User: The target is a rice (Oryza) pectinesterase inhibitor domain-containing protein, with this sequence: MEKPTILSVVTLSLTAAFLLTGGDACDGAPRMSAVDACKQASTADVMWQLCVRMLGTSPEPKEVTCYVFTAMNSNIEQYVISYEAADKVRQDASSSQQLSTACDTCMRNYDVAKMKMVYSRDRLRSCDLSAETRVDLLAAVVAVDDCATLLLRAGGDKTPLHRMVLLDRDRAVLLLRLAILLLPNKS
The starting design is a 69-residue minibinder: MSKFTKEQRFLIILAKIIVDDYKNGDPDAVKEEALSVKNRLAKALGREDLVGDDIEVIEFLIEFVEENL

Modelled complex:
């Protein structure tokens, strides 16, 4: 039997290092409090408030990876809700044809955005923070903003749906900005 | 999709968010980032003549991109 003592020591060392980092173990990931992460990711007070609602206000430093994962889950959850809301507006007899068509397009955009987010989350689980992840997160932001623009053009800008889509856009931007904190490449 | 890269679309989306907060929130808190995004957007659109300290140009740049999407 090959050196079970050596294997035991390596296993314990890796376990101990994992426990000491206090979360997802992506080597070299920055650590900061949730408040500090939100301060760096937010471009506006409304985005900061939304970020704090997603991540909390714990002063305990964690790997930024944890915050990105939390934001990905929050985005995915909201995409399902907004998809359903768009479907209800699409089917509403009082909706104009233009608004109904915009909602149909929104539903397809949300399916694409959700797919991109799920792929990015899978990559994050293996600490894959390549340019491909950035492109997919950016594509999700654009897809949600396209929906907001279509709703505005269709006269839906005062509806609860338009407000939901704008918040979804803000969440997607926050996610991308949090993910950028993990990317060491500045160019 | 054909006229603007996704990076340019992202800058516009950031600009929309910042303009809303600048108007409805604390403009001093966001002013530095708003100028940064405006200048990056001006450069990306080939309008280096609009780079500078005039933050109000950001709304003109947003409108230009949205009219040409």
């Amino acid at each position: 039997m090959e050196k079970p003592t050596i294997l035991s020591v390596v296993t314990l060392s890796l376990t101990a290092a994992f426990l000491l980092t206090g979360g997802d173990a992506c080597d070299g990931a920055p650590r900061m409090s949730a408040v500090d992460a939100c301060k760096q990711a937010s471009t506006a007070d409304v985005m900061w408030q939304l970020c704090v609602r997603m991540l909390g206000t714990s002063p305990e430093p964690k790997e930024v990876t944890c915050y990105v994962f939390t934001a990905m889950n929050s985005n995915i959850e909201q995409y399902v809700i907004s998809y359903e809301a768009a479907d209800k507006v699409r089917q509403d007899a009082s909706s104009s044809q233009q608004l109904s068509t915009a909602c149909d397009t929104c539903m397809r955009n949300y399916d694409v955005a959700k797919m991109k987010m799920v792929y990015s989350r899978d990559r994050l689980r293996s600490c894959d923070l390549s340019a491909e992840t950035r492109v997919d997160l950016l594509a999700a932001v654009v897809a949600v903003d396209d929906c907001a623009t279509l709703l505005l053009r269709a006269g839906g800008d005062k509806t609860p749906l338009h407000r939901m889509v704008l918040l979804d856009r803000d969440r997607a931007v926050l996610l991308l900005r949090l993910a950028i904190l993990l990317l060491p490449n500045k160019s | 999709m054909s006229k603007f890269t996704k990076e340019q679309r992202f800058l516009i989306i950031l600009a929309k968010i910042i303009v809303d907060d600048y108007k409805n929130g604390d403009p001093d808190a966001v002013k530095e980032e708003a100028l940064s995004v405006k200048n990056r957007l001006a450069k990306a659109l080939g309008r280096e003549d609009l780079v500078g300290d005039d933050i109000e140009v950001i709304e003109f740049l947003i409108e230009f991109v949205e009219e040409n999407l």
What is the site like?

Expert: It is mostly helical. The target offers nonpolar side chains such as L138, V141, V142, V173 and L176, charged ones including R134, D145, D146, R169 and R177, and a loop at T43 and A44. The starting design has no reliably predicted position on the target. All structures and binding effects here come from computation, not experiment.

User: What does I13K+K16A do in the binder's first helix?

Expert: This mutant ranks lower than the start. It trades a nonpolar side chain for a charged one at 13 and removes a charge at 16. Neither design settles into a dependable pose, so contacts cannot explain the drop. The start remains the working design.

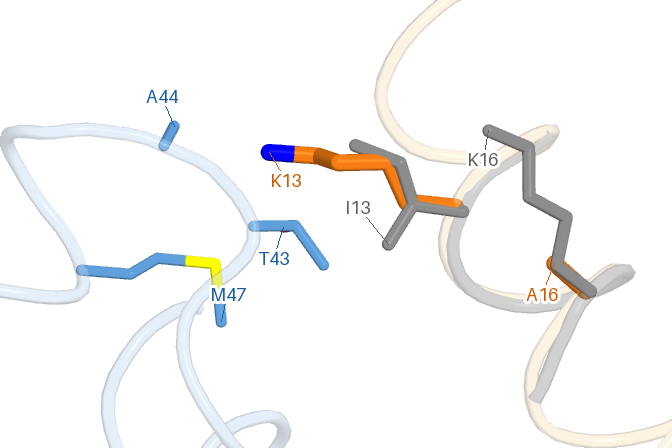
I13K+K16A near target T43, A44 and M47, with the old binder laid onto the new pose; old side chains are gray, new ones orange and target residues blue. Here and below, any dashes link polar atoms that lie close in one sampled model; the text goes by what most predictions agree on, which may be fewer bonds.

User: And E7R+F10Y, in the same helix?

Expert: Predicted affinity is about the same. Reversing the charge at 7 and adding a hydroxyl at 10 leaves the placement uncertain, so this says little about either position. Neither mutation is kept.

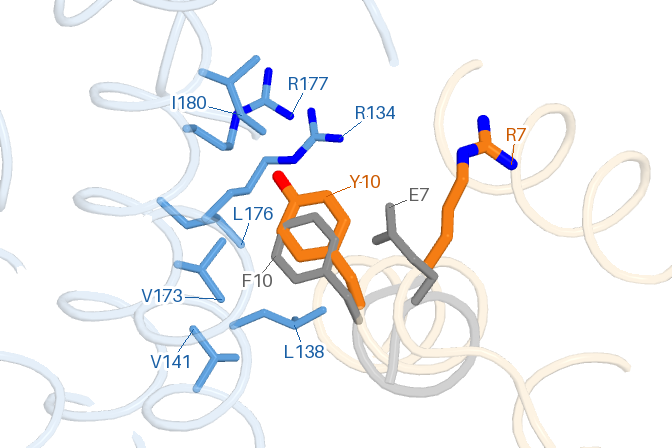
E7R+F10Y with target R134, L138, V173, L176 and R177.

User: What about K6L+D21N?

Expert: The pair is expected to enhance affinity greatly, and it becomes the working design. A credible pose now appears, with the first helix lying along the target. Binder L6 rests against target L138, A139 and V142, while N21 meets A44 and V46. Leucine plausibly suits that nonpolar patch better than lysine, and neutral asparagine may be easier than aspartate to hold beside nonpolar groups. Because they arrive together, neither can take the credit alone.

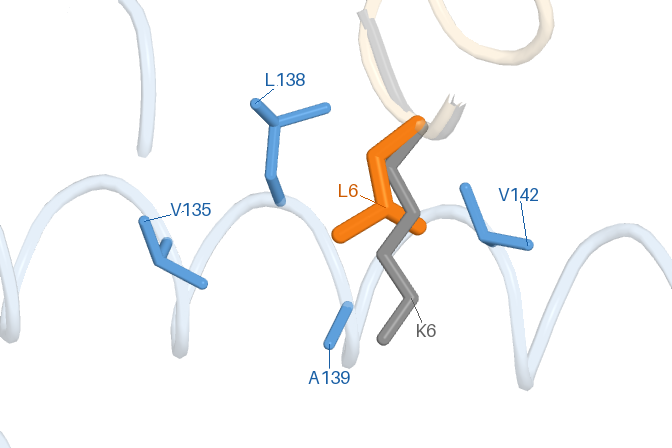
K6L with target V135, L138, A139 and V142.

User: How does F10Y fare by itself?

Expert: It ranks higher and is carried forward. Binder F10 lies against target L138, V173 and L176; tyrosine keeps L138 and L176 but loses V173. Its ring still covers nonpolar surface, and its hydroxyl might suit the polar edge near target R177. No new bond appears in this model, though, so the contacts leave the gain unexplained.

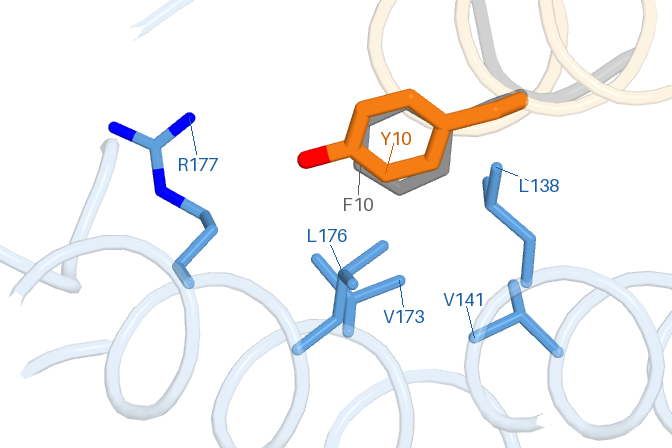
F10Y with target L138, V141, V173, L176 and R177.

User: What happens with E33Q in the second helix?

Expert: The ranking hardly moves. Binder E33 touches target T43 and forms a salt bridge with R177. Glutamine gives up that bridge but stays against T43, and its amide can donate a hydrogen bond to the T43 backbone. The two effects may roughly cancel. The working design keeps E33.

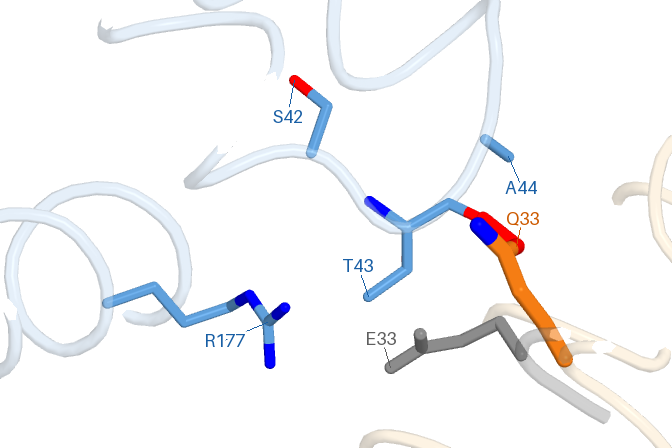
E33Q with target S42, T43, A44 and R177.

User: And E33Q+L35S?

Expert: Predicted affinity is again essentially unchanged, and the pair is not adopted. Q33 makes the same exchange, and binder I18 now touches target T43. Position 35, also in the second helix, has no lasting contact with the target as leucine or serine, which fits its small influence.

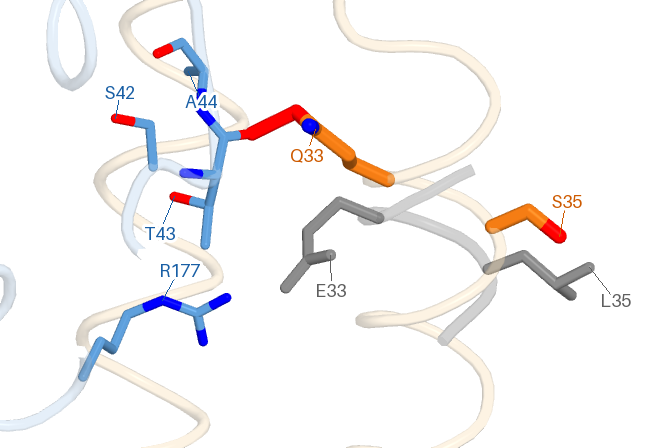
E33Q+L35S with target S42, T43, A44 and R177.

User: What does N21Q+R40K do?

Expert: Predicted affinity is higher, and both mutations enter the working design. Binder residue 21 sits against target A44 as either amide, although glutamine reaches farther. In the second helix, R40 only grazes target S187, and K40 makes no consistent contact. These small differences do not explain the gain or show which mutation supplies it.

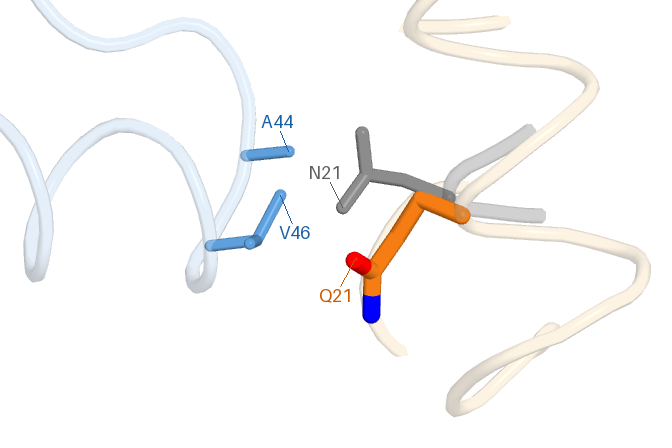
N21Q with target A44 and V46.

User: How about R9F, in the first helix?

Expert: It is expected to reduce affinity sharply and is discarded. Binder R9 lies against target V142 and forms salt bridges with D145 and D146. With phenylalanine, the binder no longer has a trustworthy pose. A ring could cover valine but cannot pair with aspartates, so the positive charge probably helps anchor this helix.

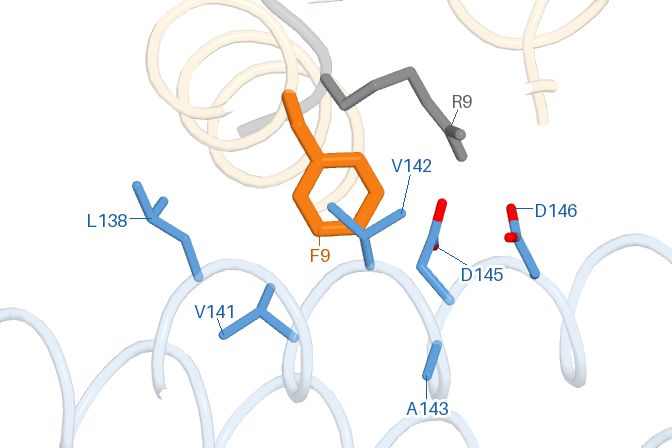
R9F laid onto the earlier design's pose, with target V142, D145 and D146.

User: And E7D+L14A?

Expert: The mutant ranks lower, so the working design stands. Binder E7 both pairs with target R134 and leans on L138; the shorter aspartate keeps only the salt bridge. L14, farther along the first helix, brushes target T43, V173 and R177, whereas alanine has no persistent contact. Binder R9 also loses its bridge to target D145. Shortening these side chains may loosen the fit, but their shares cannot be separated.

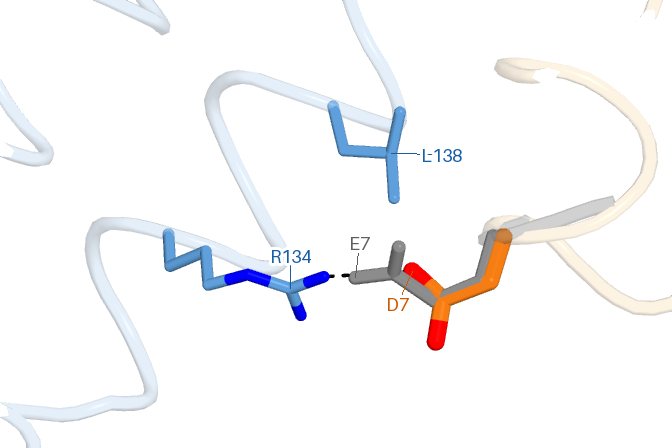
E7D with target R134 and L138.

User: What does Q21N show?

Expert: Predicted affinity is lower, and Q21 stays. Asparagine touches target V46 as well as A44, but binder E66 loses a backbone hydrogen bond with target R153. Like-charge approaches also disappear, between binder K16 and target R169 and between binder E66 and target D145. The shorter amide may shift how the binder sits. Since K40 is unchanged, this isolates a preference for glutamine over asparagine at 21.

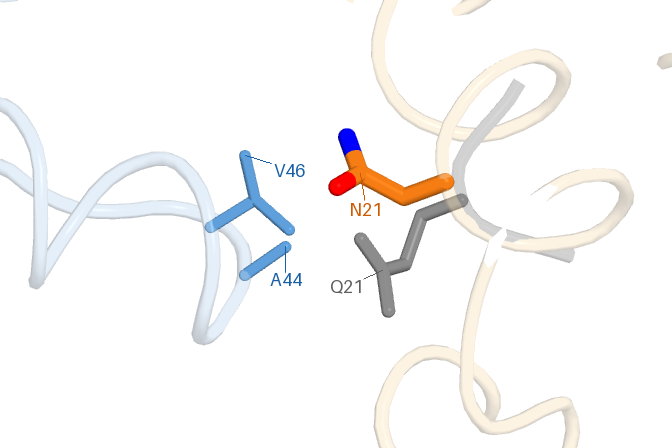
Q21N with target A44 and V46.

User: What about Y10S+E66A?

Expert: This pair ranks far lower and is dropped. In the working design's model, Y10 covers target L138, V173 and L176 and hydrogen-bonds to R177. E66, in the third helix, has the backbone hydrogen bond with target R153, despite lying near the similarly charged D145. The mutant cannot be placed with confidence. Serine is too small to replace the ring, which is a plausible cause, but E66A may contribute too.

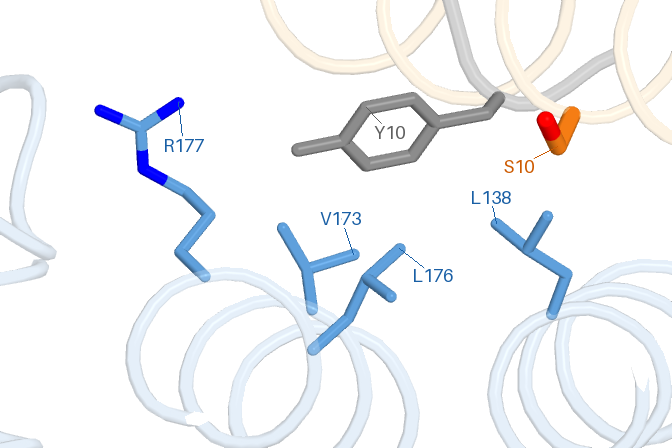
Y10S with target L138, V173, L176 and R177.

User: And A29E+E33Q, both in the second helix?

Expert: Together they are expected to enhance affinity, and this becomes the working design. Binder A29 has no regular contact, but the longer glutamate reaches target A44 and hydrogen-bonds to the D45 backbone. E33, which here only touches target T43, gives way to a glutamine that also bonds to its backbone.

Elsewhere, binder Q21 gains a hydrogen bond to target T43, I17 moves from target D170 to R169, and R9 loses its bridge to D145. A better grip on the loop region is a reasonable inference. E33Q made little difference earlier, which points toward A29E, but that mutation is never tested alone.

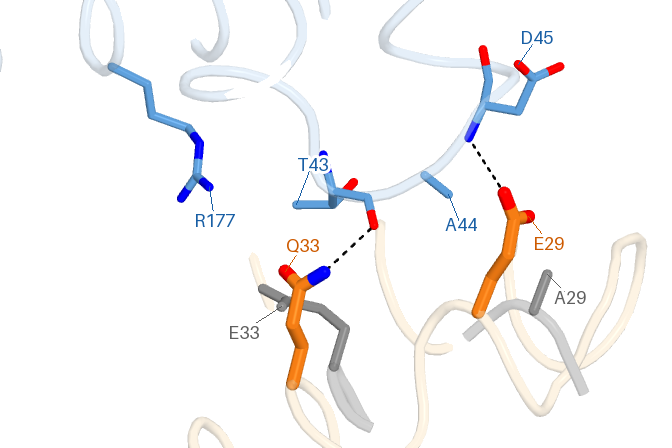
A29E+E33Q with target T43, A44, D45 and R177.

User: How does I13M fare?

Expert: Predicted affinity is much lower, so I13 is retained. It sits midway along the first helix, against target V141, V142, D145 and R169. Methionine loses R169, and other binder contacts slip: L6 with A139, E7 with L138, and Y10 with V173. A Y10 hydrogen bond to target R177 and an I17 contact with D170 appear, apparently without compensating. Compact, branched isoleucine probably seats the helix better than a longer, flexible chain.

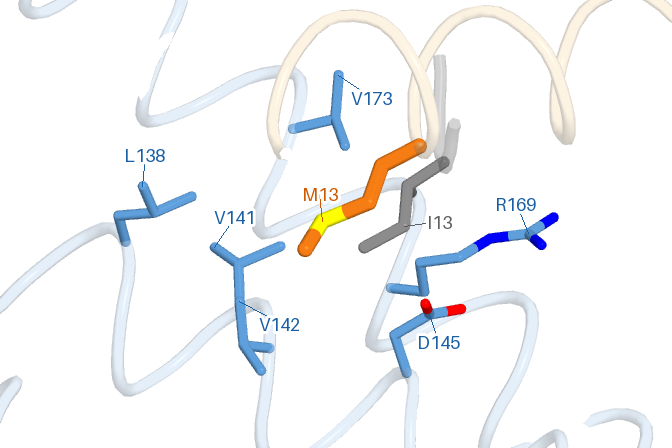
I13M with target V141, V142, D145 and R169.

User: What does E66F do?

Expert: It ranks far lower and is not kept. Phenylalanine removes the close approach of like charges with target D145, but also loses the backbone hydrogen bond with R153 and finds no stable contact of its own. Binder Y10 loses target V173 too. Glutamate may help position the third helix, though the contacts only partly explain so large a drop.

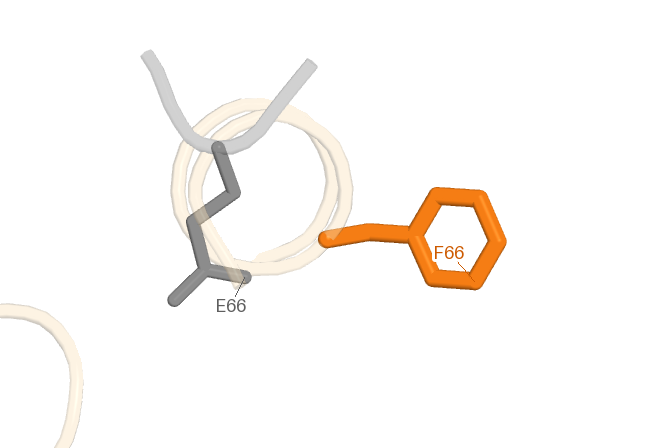
E66F with the old binder laid onto the new pose and no target residue close enough to draw.

User: And Q21H?

Expert: A large reduction in affinity is expected, so the working design is unchanged. Binder Q21 hydrogen-bonds to target T43 and touches A44 and V46. Histidine lies against A44, D45 and V46 but lacks that bond. Binder I17 gains target D170 and V30 gains A44, while E7 loses L138, Y10 loses V173 and E29 loses A44. Like asparagine, the ring seems unable to reproduce glutamine's flexible reach.

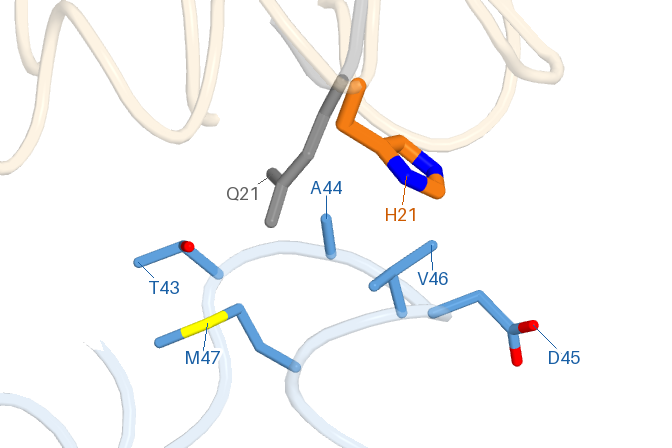
Q21H with target T43, A44, D45, V46 and M47.

User: Which design ranks highest overall?

Expert: The one carrying K6L+F10Y+D21Q+A29E+E33Q+R40K. It ranks far above the start and has a confidently predicted interface: MSKFTLEQRYLIILAKIIVDQYKNGDPDEVKEQALSVKNKLAKALGREDLVGDDIEVIEFLIEFVEENL

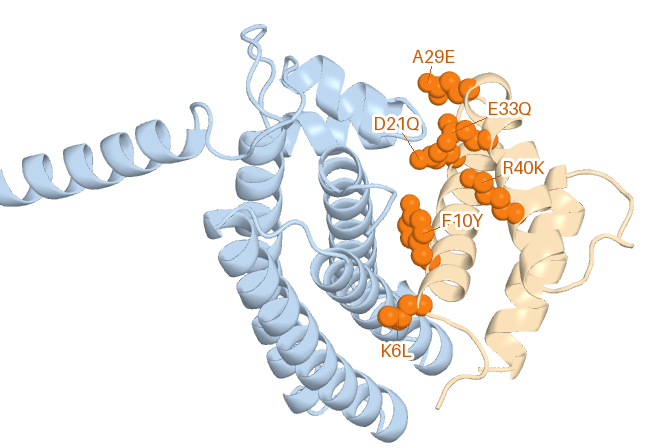
The final complex, with the target pale blue, the binder pale orange and side chains that differ from the start as orange spheres.

User: What does this target want from a binder?

Expert: The predictions favor a first helix with a well-fitted nonpolar face: leucine at 6 against target L138, A139 and V142, tyrosine at 10 over L138, V173 and L176, and isoleucine at 13 against V141 and V142. Binder I17 extends that face to target M47 and V173, though it is never varied. Alongside run salt bridges from binder E7 to target R134, R9 to D146, and K16 to D145.

Around target T43 to D45, the models favor long polar side chains that can hydrogen-bond: glutamine at 21, and glutamate at 29 together with glutamine at 33. They also favor keeping binder E66 near target R153.

On their own, phenylalanine at 9 or 66, methionine at 13, and asparagine or histidine at 21 all lower predicted affinity and are best avoided. Shortening 7, 10 or 14, or changing 16, also looks unfavorable, though that evidence comes only from paired mutations.